The target is a DUF309 domain-containing protein from Bacillaceae, possibly just one domain of it.

Target sequence: MNSPNAFIKFLLEFHCTRDYFECHEILEEYWKEEPSNRRNPVWVGFIQLAVSLYHYRRKNVKGASRSLSKAKRILMEQQMQVDALGIHFNALIELISRVESRLEQGKDYESISLPLKKPLLDLCMQESKERKLTWISQSDLNNYELINRHKTRDRSDVIKERTKQLQLRHTKE

Starting binder sequence: MFDFEDLSHDEKVRLGREYLADVDEASDEEFFDFYFAYVDAVVYSDEEPTEDERAVVERIWEEDRRRR

A model of the two together, with the target as the first chain:
Amino acid sequence: MNSPNAFIKFLLEFHCTRDYFECHEILEEYWKEEPSNRRNPVWVGFIQLAVSLYHYRRKNVKGASRSLSKAKRILMEQQMQVDALGIHFNALIELISRVESRLEQGKDYESISLPLKKPLLDLCMQESKERKLTWISQSDLNNYELINRHKTRDRSDVIKERTKQLQLRHTKE
Amino acid sequence: MFDFEDLSHDEKVRLGREYLADVDEASDEEFFDFYFAYVDAVVYSDEEPTEDERAVVERIWEEDRRRR
Repeated sequence: MNSPNAFIKFLLEFHCTRDYFECHEILEEYWKEEPSNRRNPVWVGFIQLAVSLYHYRRKNVKGASRSLSKAKRILMEQQMQVDALGIHFNALIELISRVESRLEQGKDYESISLPLKKPLLDLCMQESKERKLTWISQSDLNNYELINRHKTRDRSDVIKERTKQLQLRHTKE
Repeated sequence: MFDFEDLSHDEKVRLGREYLADVDEASDEEFFDFYFAYVDAVVYSDEEPTEDERAVVERIWEEDRRRR
């Protein structure tokens, strides 16, 4: 696992604060520090992913879709570097594809959790504790859905869907 | 909403300079929308930016730092 400090800071903002503008600032500044002929395109992939979520949350579907498409294309070309950073490559591409599908379907923004390999996740958890930030994992997001399934199981489809939408909106903030 | 895709290099330079002339009056939200649209079309494009485009981008990055 070979992740620079800038990428760790990116991951903390991405998962703890959901400040996607700050996510982009962190990696863009890191990316710019190298001469243009040495700049690693993997950072552009993650920058564009953060920018897509920035747009999505603000309901700029066109901007979100454009940035997400660029992120996916770049990251698909950088499999070895993505894996070396400590990210599960196939899970990442599947996650991005799910966000693309949600955009196409006109669904509201939902927070996502990037698929970190254990060494990177452990480092991020340590860093988040030192900064007194709360990290929300993908399993915590999925568990929220399971808990709310029990609350709505004996209700009409209309009430169940409305309750689910309200809860998803609250967890995104 | 800003869109700079499919414009010529000269048009991107012209529009970038035009926006930056009054950028102090832009809200952070408006500036960040311009920022992402312009940088995406010029910096994160498959085509190499021209020297004039790079100069516009440097001014955009300077304005971004001022707002931080």

Nothing here was measured: the structures and all effects on binding are a model's predictions.

## Trial 1: positions 44 and 68

The binder's loop residue Tyr44 hydrogen-bonds to target Glu28 and rests against target Trp31, Val44 and Ile47. Its Arg68 forms salt bridges with target Glu25 and Glu29. What do Tyr44His and Arg68Trp do to the interaction?

Result: They are predicted to loosen it, so the starting design remains the template, the best design so far. The variant has no reliable docked structure. Histidine offers less hydrophobic surface and tryptophan cannot pair with acidic charges, so either could be responsible.

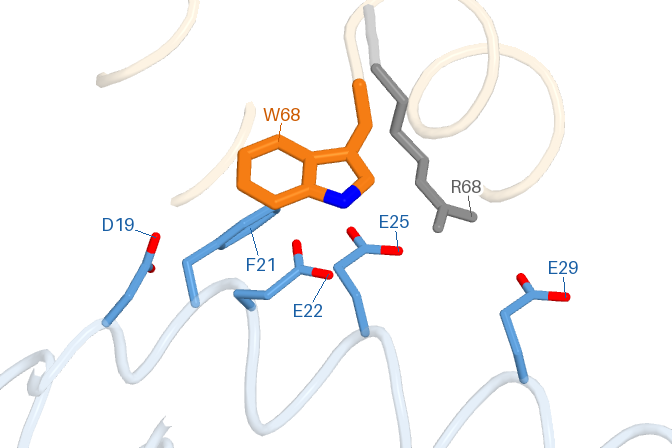
Arg68Trp near target Glu22, Glu25 and Glu29, with the old side chain gray, the new one orange and target residues blue. These views use one predicted model apiece and draw its polar contacts as dashes; only those that persist from model to model count as bonds in the text.

## Trial 2: positions 33 and 44

Binder Asp33, in helix 2, pairs with target Arg58, while Tyr44 lies against the hydrophobic patch around target Trp31. How would you describe the impact of Asp33Gln and Tyr44Gln on binding?

Result: Negative, the model predicts, and it cannot place the binder with confidence. Both variants lacking Tyr44 fare worse, which suggests its ring matters, though each carries another substitution.

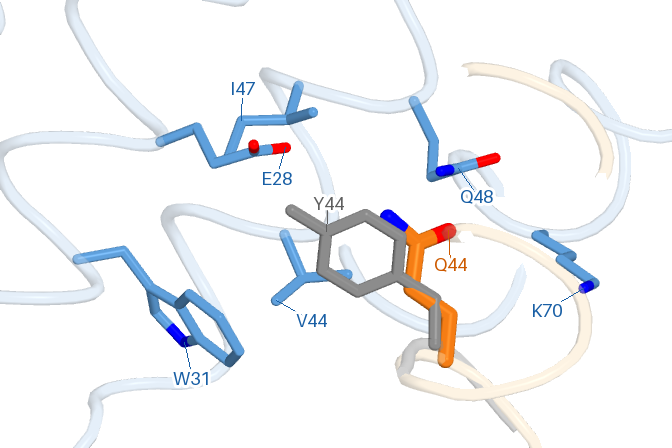
Tyr44Gln beside target Glu28, Trp31, Val44 and Ile47.

## Trial 3: positions 32 and 40

In the binder's helix 2, Phe32 leans on target Phe21. Asp40 hydrogen-bonds to target Gln48 and holds target Lys70 through a salt bridge and a backbone hydrogen bond. Is the Phe32Gln, Asp40Ser variant an improvement on the template?

Result: Yes, a predicted improvement, and it becomes the template. Gln32 still meets target Phe21 and adds a hydrogen bond to target Tyr54, while Ser40 keeps only a hydrogen bond to Lys70. The binder shifts, and its Asp33, Tyr35 and Trp61 newly reach target Tyr54, Phe21 and Glu28, respectively. The better seating may outweigh the lost salt bridge.

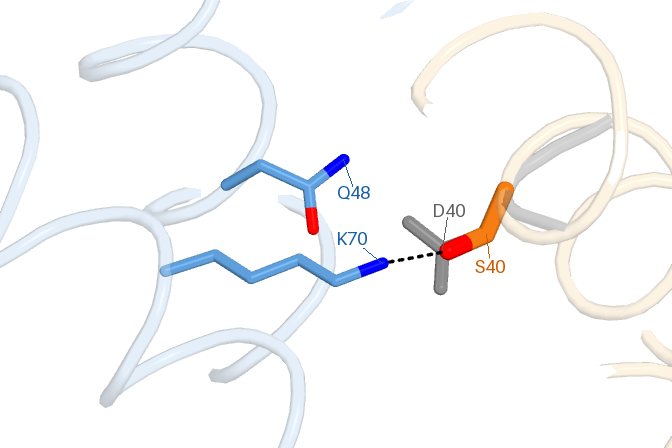
Asp40Ser with target Gln48 and Lys70.

## Trial 4: positions 33, 35 and 40

Binder Asp33 engages target Tyr54 and Arg58, and Ser40 bonds to target Lys70. Between them, Tyr35 lies against target Phe21 and His24 and hydrogen-bonds to His24 and Glu28. What will Asp33Glu, Tyr35Lys and Ser40Asn do to complex formation?

Result: Complex formation is predicted to be favored, and all three enter the template. Glu33 keeps the Tyr54 bond but not the Arg58 bridge, Lys35 pairs with target Glu25, and Asn40 bonds to target Gln48. As the binder moves, its Asp3 releases target Lys62 and Arg66, which Asp6 and Glu5 newly bridge, respectively. Lysine plausibly suits this acidic stretch of target helix, but its share of the gain is unknown.

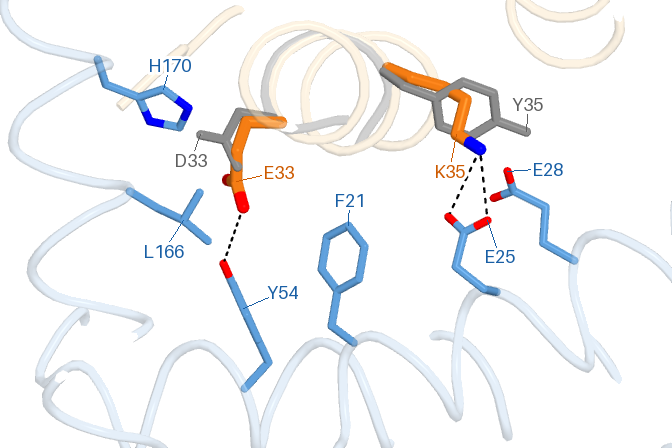
Asp33Glu and Tyr35Lys near target Phe21, Glu25, Glu28 and Tyr54.

## Trial 5: positions 29, 40 and 46

Binder Glu29, in helix 2, now has no lasting contact. Asn40 bonds to target Gln48, and loop residue Asp46 pairs with target Arg73. Do Glu29Asp, Asn40Asp and Asp46Gly make the binder stickier?

Result: No, it is predicted to be far less sticky, and the template stands. Asp40 keeps Gln48 and gains a salt bridge to target Lys70, while Asp29 and Gly46 only graze target Ile159 and Arg73. The binder shifts, and Tyr44 loses a backbone hydrogen bond to Lys70. The new bridge may not repay the lost loop contacts.

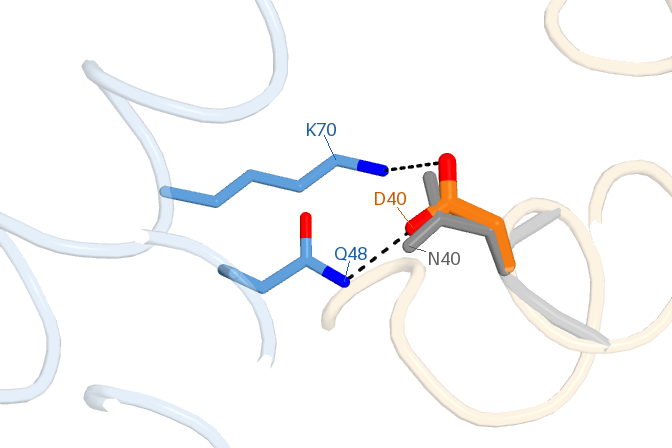
Asn40Asp with target Gln48 and Lys70.

## Trial 6: positions 15 and 45

Binder Leu15, in helix 1, has no steady partner on the target, and loop residue Ser45 just brushes target Lys70. Would you keep the Leu15Glu, Ser45Gly variant or drop it?

Result: Drop it; predicted binding suffers. Neither new residue holds a contact, so the interface offers little explanation. Replacing a hydrophobic leucine with a charge might disturb the binder's own packing.

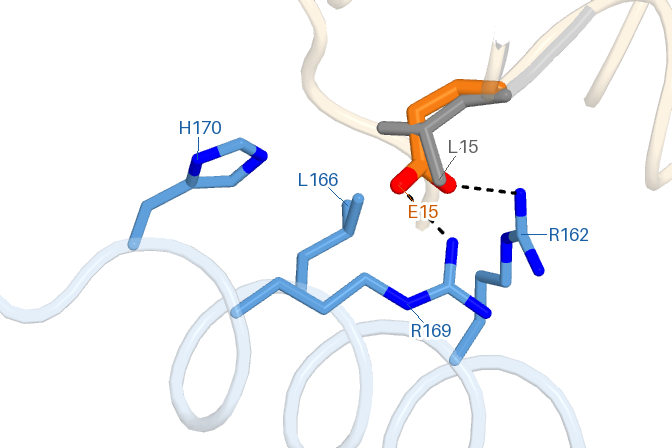
Leu15Glu with target Arg162, Leu166, Arg169 and His170.

## Trial 7: positions 6, 33 and 45

Binder Asp6, in the N-terminal loop, bridges target Lys62 and Arg66. Glu33 bonds to target Tyr54, and Ser45 grazes target Lys70. What do Asp6Trp, Glu33Met and Ser45Trp do to the interaction?

Result: They are predicted to loosen it greatly, and none is kept. No dependable binding mode emerges. Bulky, largely nonpolar side chains probably suit these polar sites poorly, and two acids that complemented a basic surface are gone.

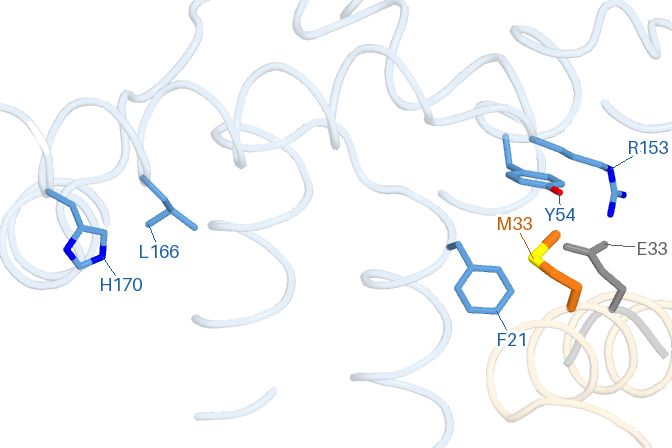
Glu33Met with target Phe21, Tyr54 and Leu166.

## Trial 8: positions 43 and 55

Binder Val43, at the end of helix 2, sits against target Trp31. Ala55, in helix 3, makes no regular contact. How would you describe the impact of Val43Pro and Ala55Glu?

Result: Strongly negative, by prediction, so the template stays. The model finds no convincing complex. Proline lacks the backbone NH that a helix uses, and may distort the approach to Tyr44, although Glu55 could also contribute.

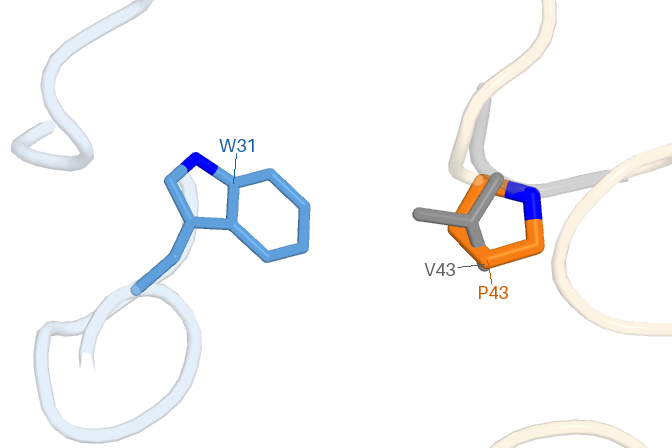
Val43Pro beside target Trp31.

## Trial 9: positions 36, 45 and 46

Binder Phe36, in helix 2, nestles among target Phe21, His24, Val51 and Tyr54. Ser45 brushes target Lys70, and Asp46 pairs with target Arg73. Do Phe36Leu, Ser45Val and Asp46Ser improve on the template?

Result: No, they are a predicted step backward. Leu36 keeps its neighbors except Val51, Val45 presses on Lys70, and Ser46 lets go of Arg73. Binder Tyr44 again loses its backbone bond to Lys70. These loop losses recall trial 5 and may matter, but the smaller leucine cannot be excluded.

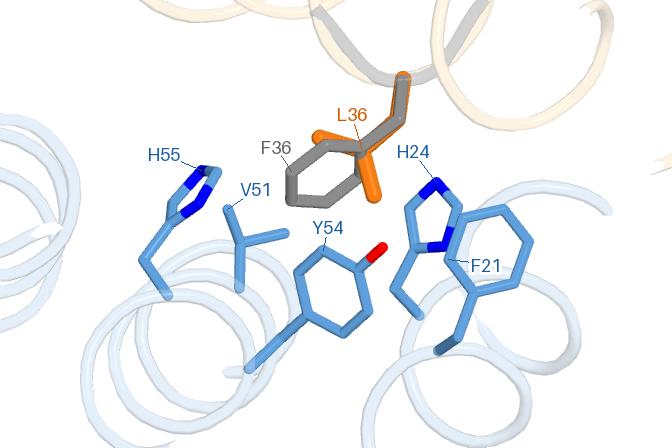
Phe36Leu among target Phe21, His24, Val51 and Tyr54.

## Trial 10: positions 5 and 33

Binder Glu5, in the N-terminal loop, lies along target Arg66 and pairs with its charge. Glu33 bonds to target Tyr54. What will Glu5Met and Glu33Asp do to complex formation?

Result: It is predicted to be strongly disfavored, and both are discarded. The binder's placement becomes uncertain. Earlier templates docked with Asp33, so suspicion leans toward the lost charge at position 5, though the surroundings have since changed.

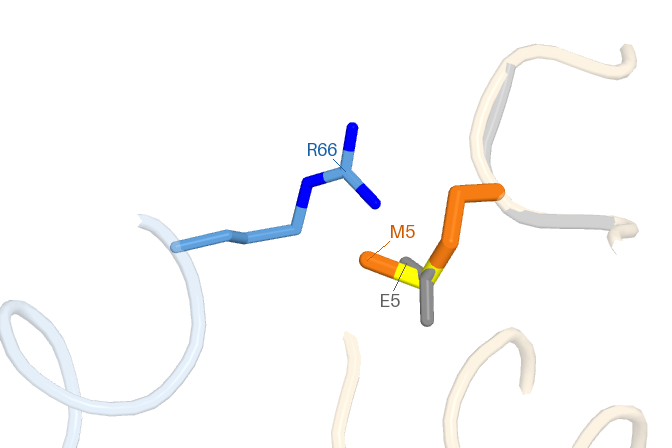
Glu5Met beside target Arg66.

## Trial 11: positions 2, 39 and 46

Binder Phe2, near the N-terminus, has no stable contact. Val39, in helix 2, skims target Glu28, and Asp46 bridges target Arg73. Do Phe2Gln, Val39Met and Asp46Trp make the binder stickier?

Result: No, far less sticky in the prediction, and the template is unchanged. No trustworthy docking is found. Tryptophan cannot replace the salt bridge, and a longer side chain at 39 may crowd the interface.

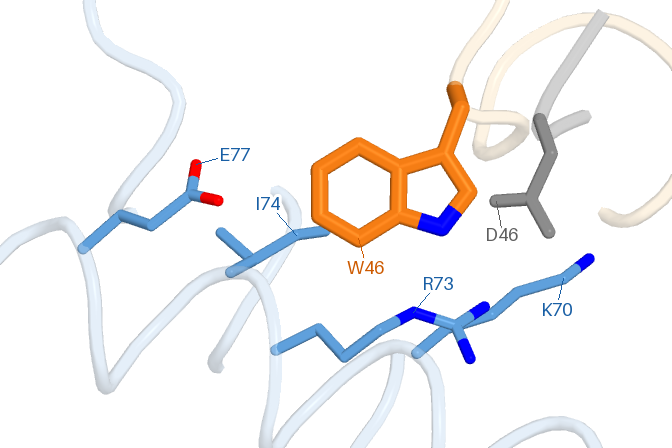
Asp46Trp near target Lys70, Arg73, Ile74 and Glu77.

## Trial 12: positions 2 and 64

Binder Phe2 has no settled partner, while Asp64, in helix 3, sits near the like charges of target Glu25 and Glu29. Would you keep Phe2Tyr and Asp64Ser or drop them?

Result: Drop them; binding is predicted to suffer. Tyr2 rests on target Thr163, Ser64 removes the repulsion without making a contact, and binder Trp61 gains a hydrogen bond to target Glu28. These changes look helpful and do not account for the loss.

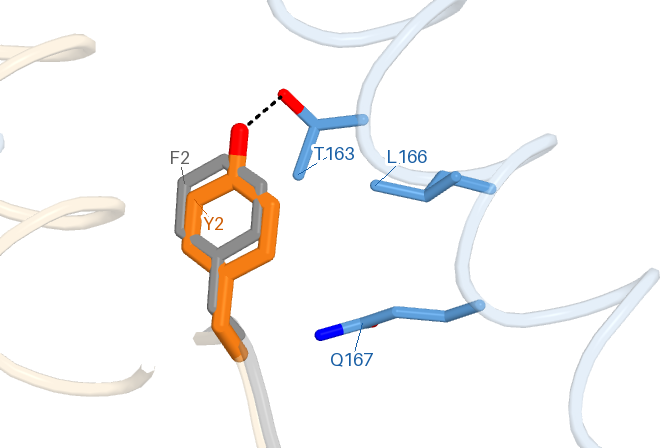
Phe2Tyr near target Thr163, Leu166 and Gln167.

## Trial 13: positions 2 and 6

Binder Phe2 still lacks a steady contact, and Asp6 pairs with target Lys62 and Arg66. What do Phe2Met and Asp6Glu do to the interaction?

Result: Nothing notable; the predicted interaction holds, and the template is retained. Met2 finds no partner, and Glu6 keeps only Lys62. The binder shifts and its Asp3 picks up Arg66, suggesting that the acids in this loop can cover for one another.

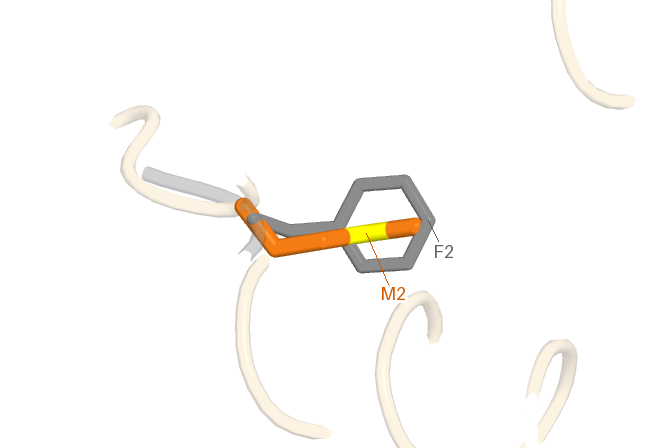
Phe2Met, with no target residue close enough to be drawn.

## Trial 14: positions 1, 5 and 36

Binder Met1 lightly touches target Arg58 and Asn60, and Glu5 pairs with target Arg66. Phe36 sits among target Phe21, His24, Val51 and Tyr54. How would you describe the impact of Met1Lys, Glu5Asp and Phe36Leu?

Result: Positive, the model predicts, and this variant becomes the template. The binder repositions, with Lys1 making no steady contact, Asp5 preserving the Arg66 bridge and Leu36 again giving up Val51. No new contact explains the gain. Leucine is evidently tolerated here, which points toward the loop substitutions as the trouble in trial 9.

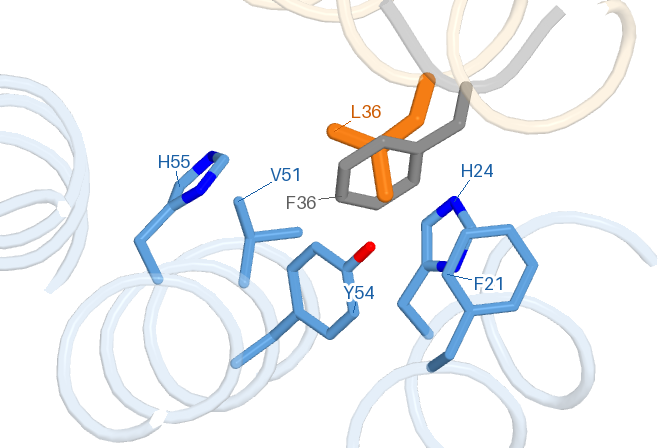
Phe36Leu with target Phe21, His24, Val51, Tyr54 and His55.

## Trial 15: positions 39, 45 and 46

Binder Val39 and Ser45 just reach target Glu28 and Lys70, respectively, and Asp46 bridges target Arg73. Is the Val39His, Ser45Glu, Asp46Gln variant an improvement on the template?

Result: No, it is predicted to be a large step backward, with no credible bound arrangement. Moving the loop's negative charge from 46 to 45 may misplace it, or histidine may be too bulky at 39.

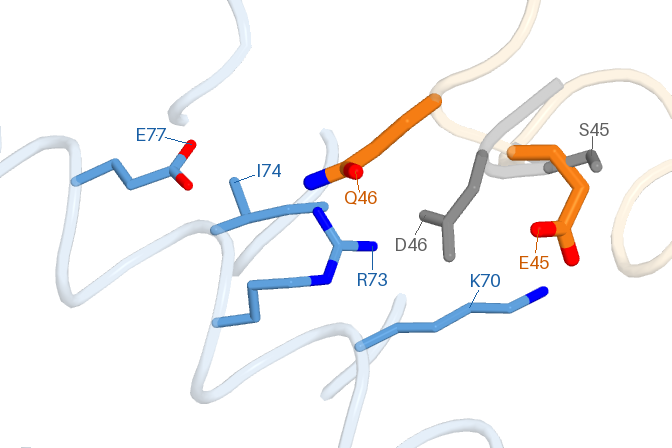
Asp46Gln and Ser45Glu near target Lys70, Arg73 and Glu77.

## Trial 16: positions 45 and 64

Binder Ser45 grazes target Lys70, and Asp64 faces the acidic target residues Glu25 and Glu29. What will Ser45Gly and Asp64Asn do to complex formation?

Result: It is predicted to be favored, and both are carried forward. Gly45 still grazes Lys70, while Asn64 hydrogen-bonds to Glu25. The binder shifts: its Lys35 adds target His24 and Glu28, Glu33 settles against target Tyr54, and Arg68 releases Glu29. Trading repulsion for a hydrogen bond, which Ser64 did not make, is a plausible reason. Gly45 also appeared in the weaker trial 6 variant, but neither substitution is tested alone.

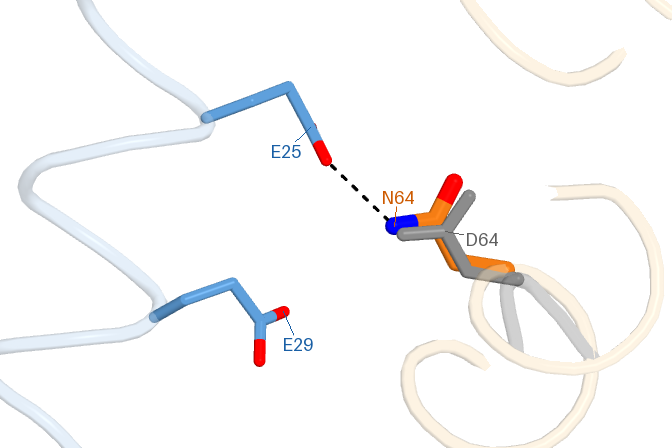
Asp64Asn with target Glu25 and Glu29.

## The final design

The best design overall is that of trial 16, predicted to bind far better than the start, with a confidently modelled interface. It carries Met1Lys, Glu5Asp, Phe32Gln, Asp33Glu, Tyr35Lys, Phe36Leu, Asp40Asn, Ser45Gly and Asp64Asn.

Final sequence: KFDFDDLSHDEKVRLGREYLADVDEASDEEFQEFKLAYVNAVVYGDEEPTEDERAVVERIWEENRRRR

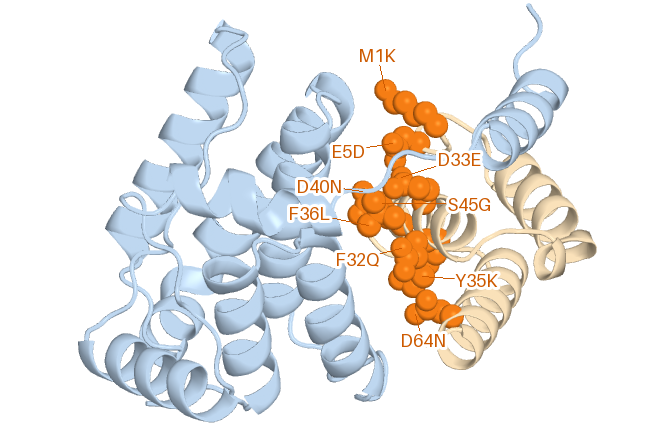
The whole final complex, with the target pale blue, the binder pale orange and side chains that differ from the start as orange spheres.

## What this target wants

Since substitutions always came in groups, these preferences are inferences. The predictions favor hydrophobic anchors on the binder: leucine or phenylalanine at 36 against target Phe21, His24 and Tyr54, and Val43 and Tyr44 against target Trp31. Around them, Gln32 covers target Phe21, while Glu33 and Asn40 hydrogen-bond to target Tyr54 and Gln48.

They also favor matching charges. The target's acidic face, Glu22, Glu25 and Glu28, takes binder Lys35 and Arg68, with hydrogen bonds from Tyr44, Trp61 and neutral Asn64. Target Arg66 takes acids at binder positions 5 and 6. At the edge, binder Arg14 and Leu15 meet target His170, and Glu30 pairs with target Arg162.

The predictions argue against replacing Tyr44, putting proline at 43, enlarging 39 or 45, or removing the acids at 5 and 6. Every variant lacking Asp46 also fares worse, although its bridge to target Arg73 is not among the final contacts.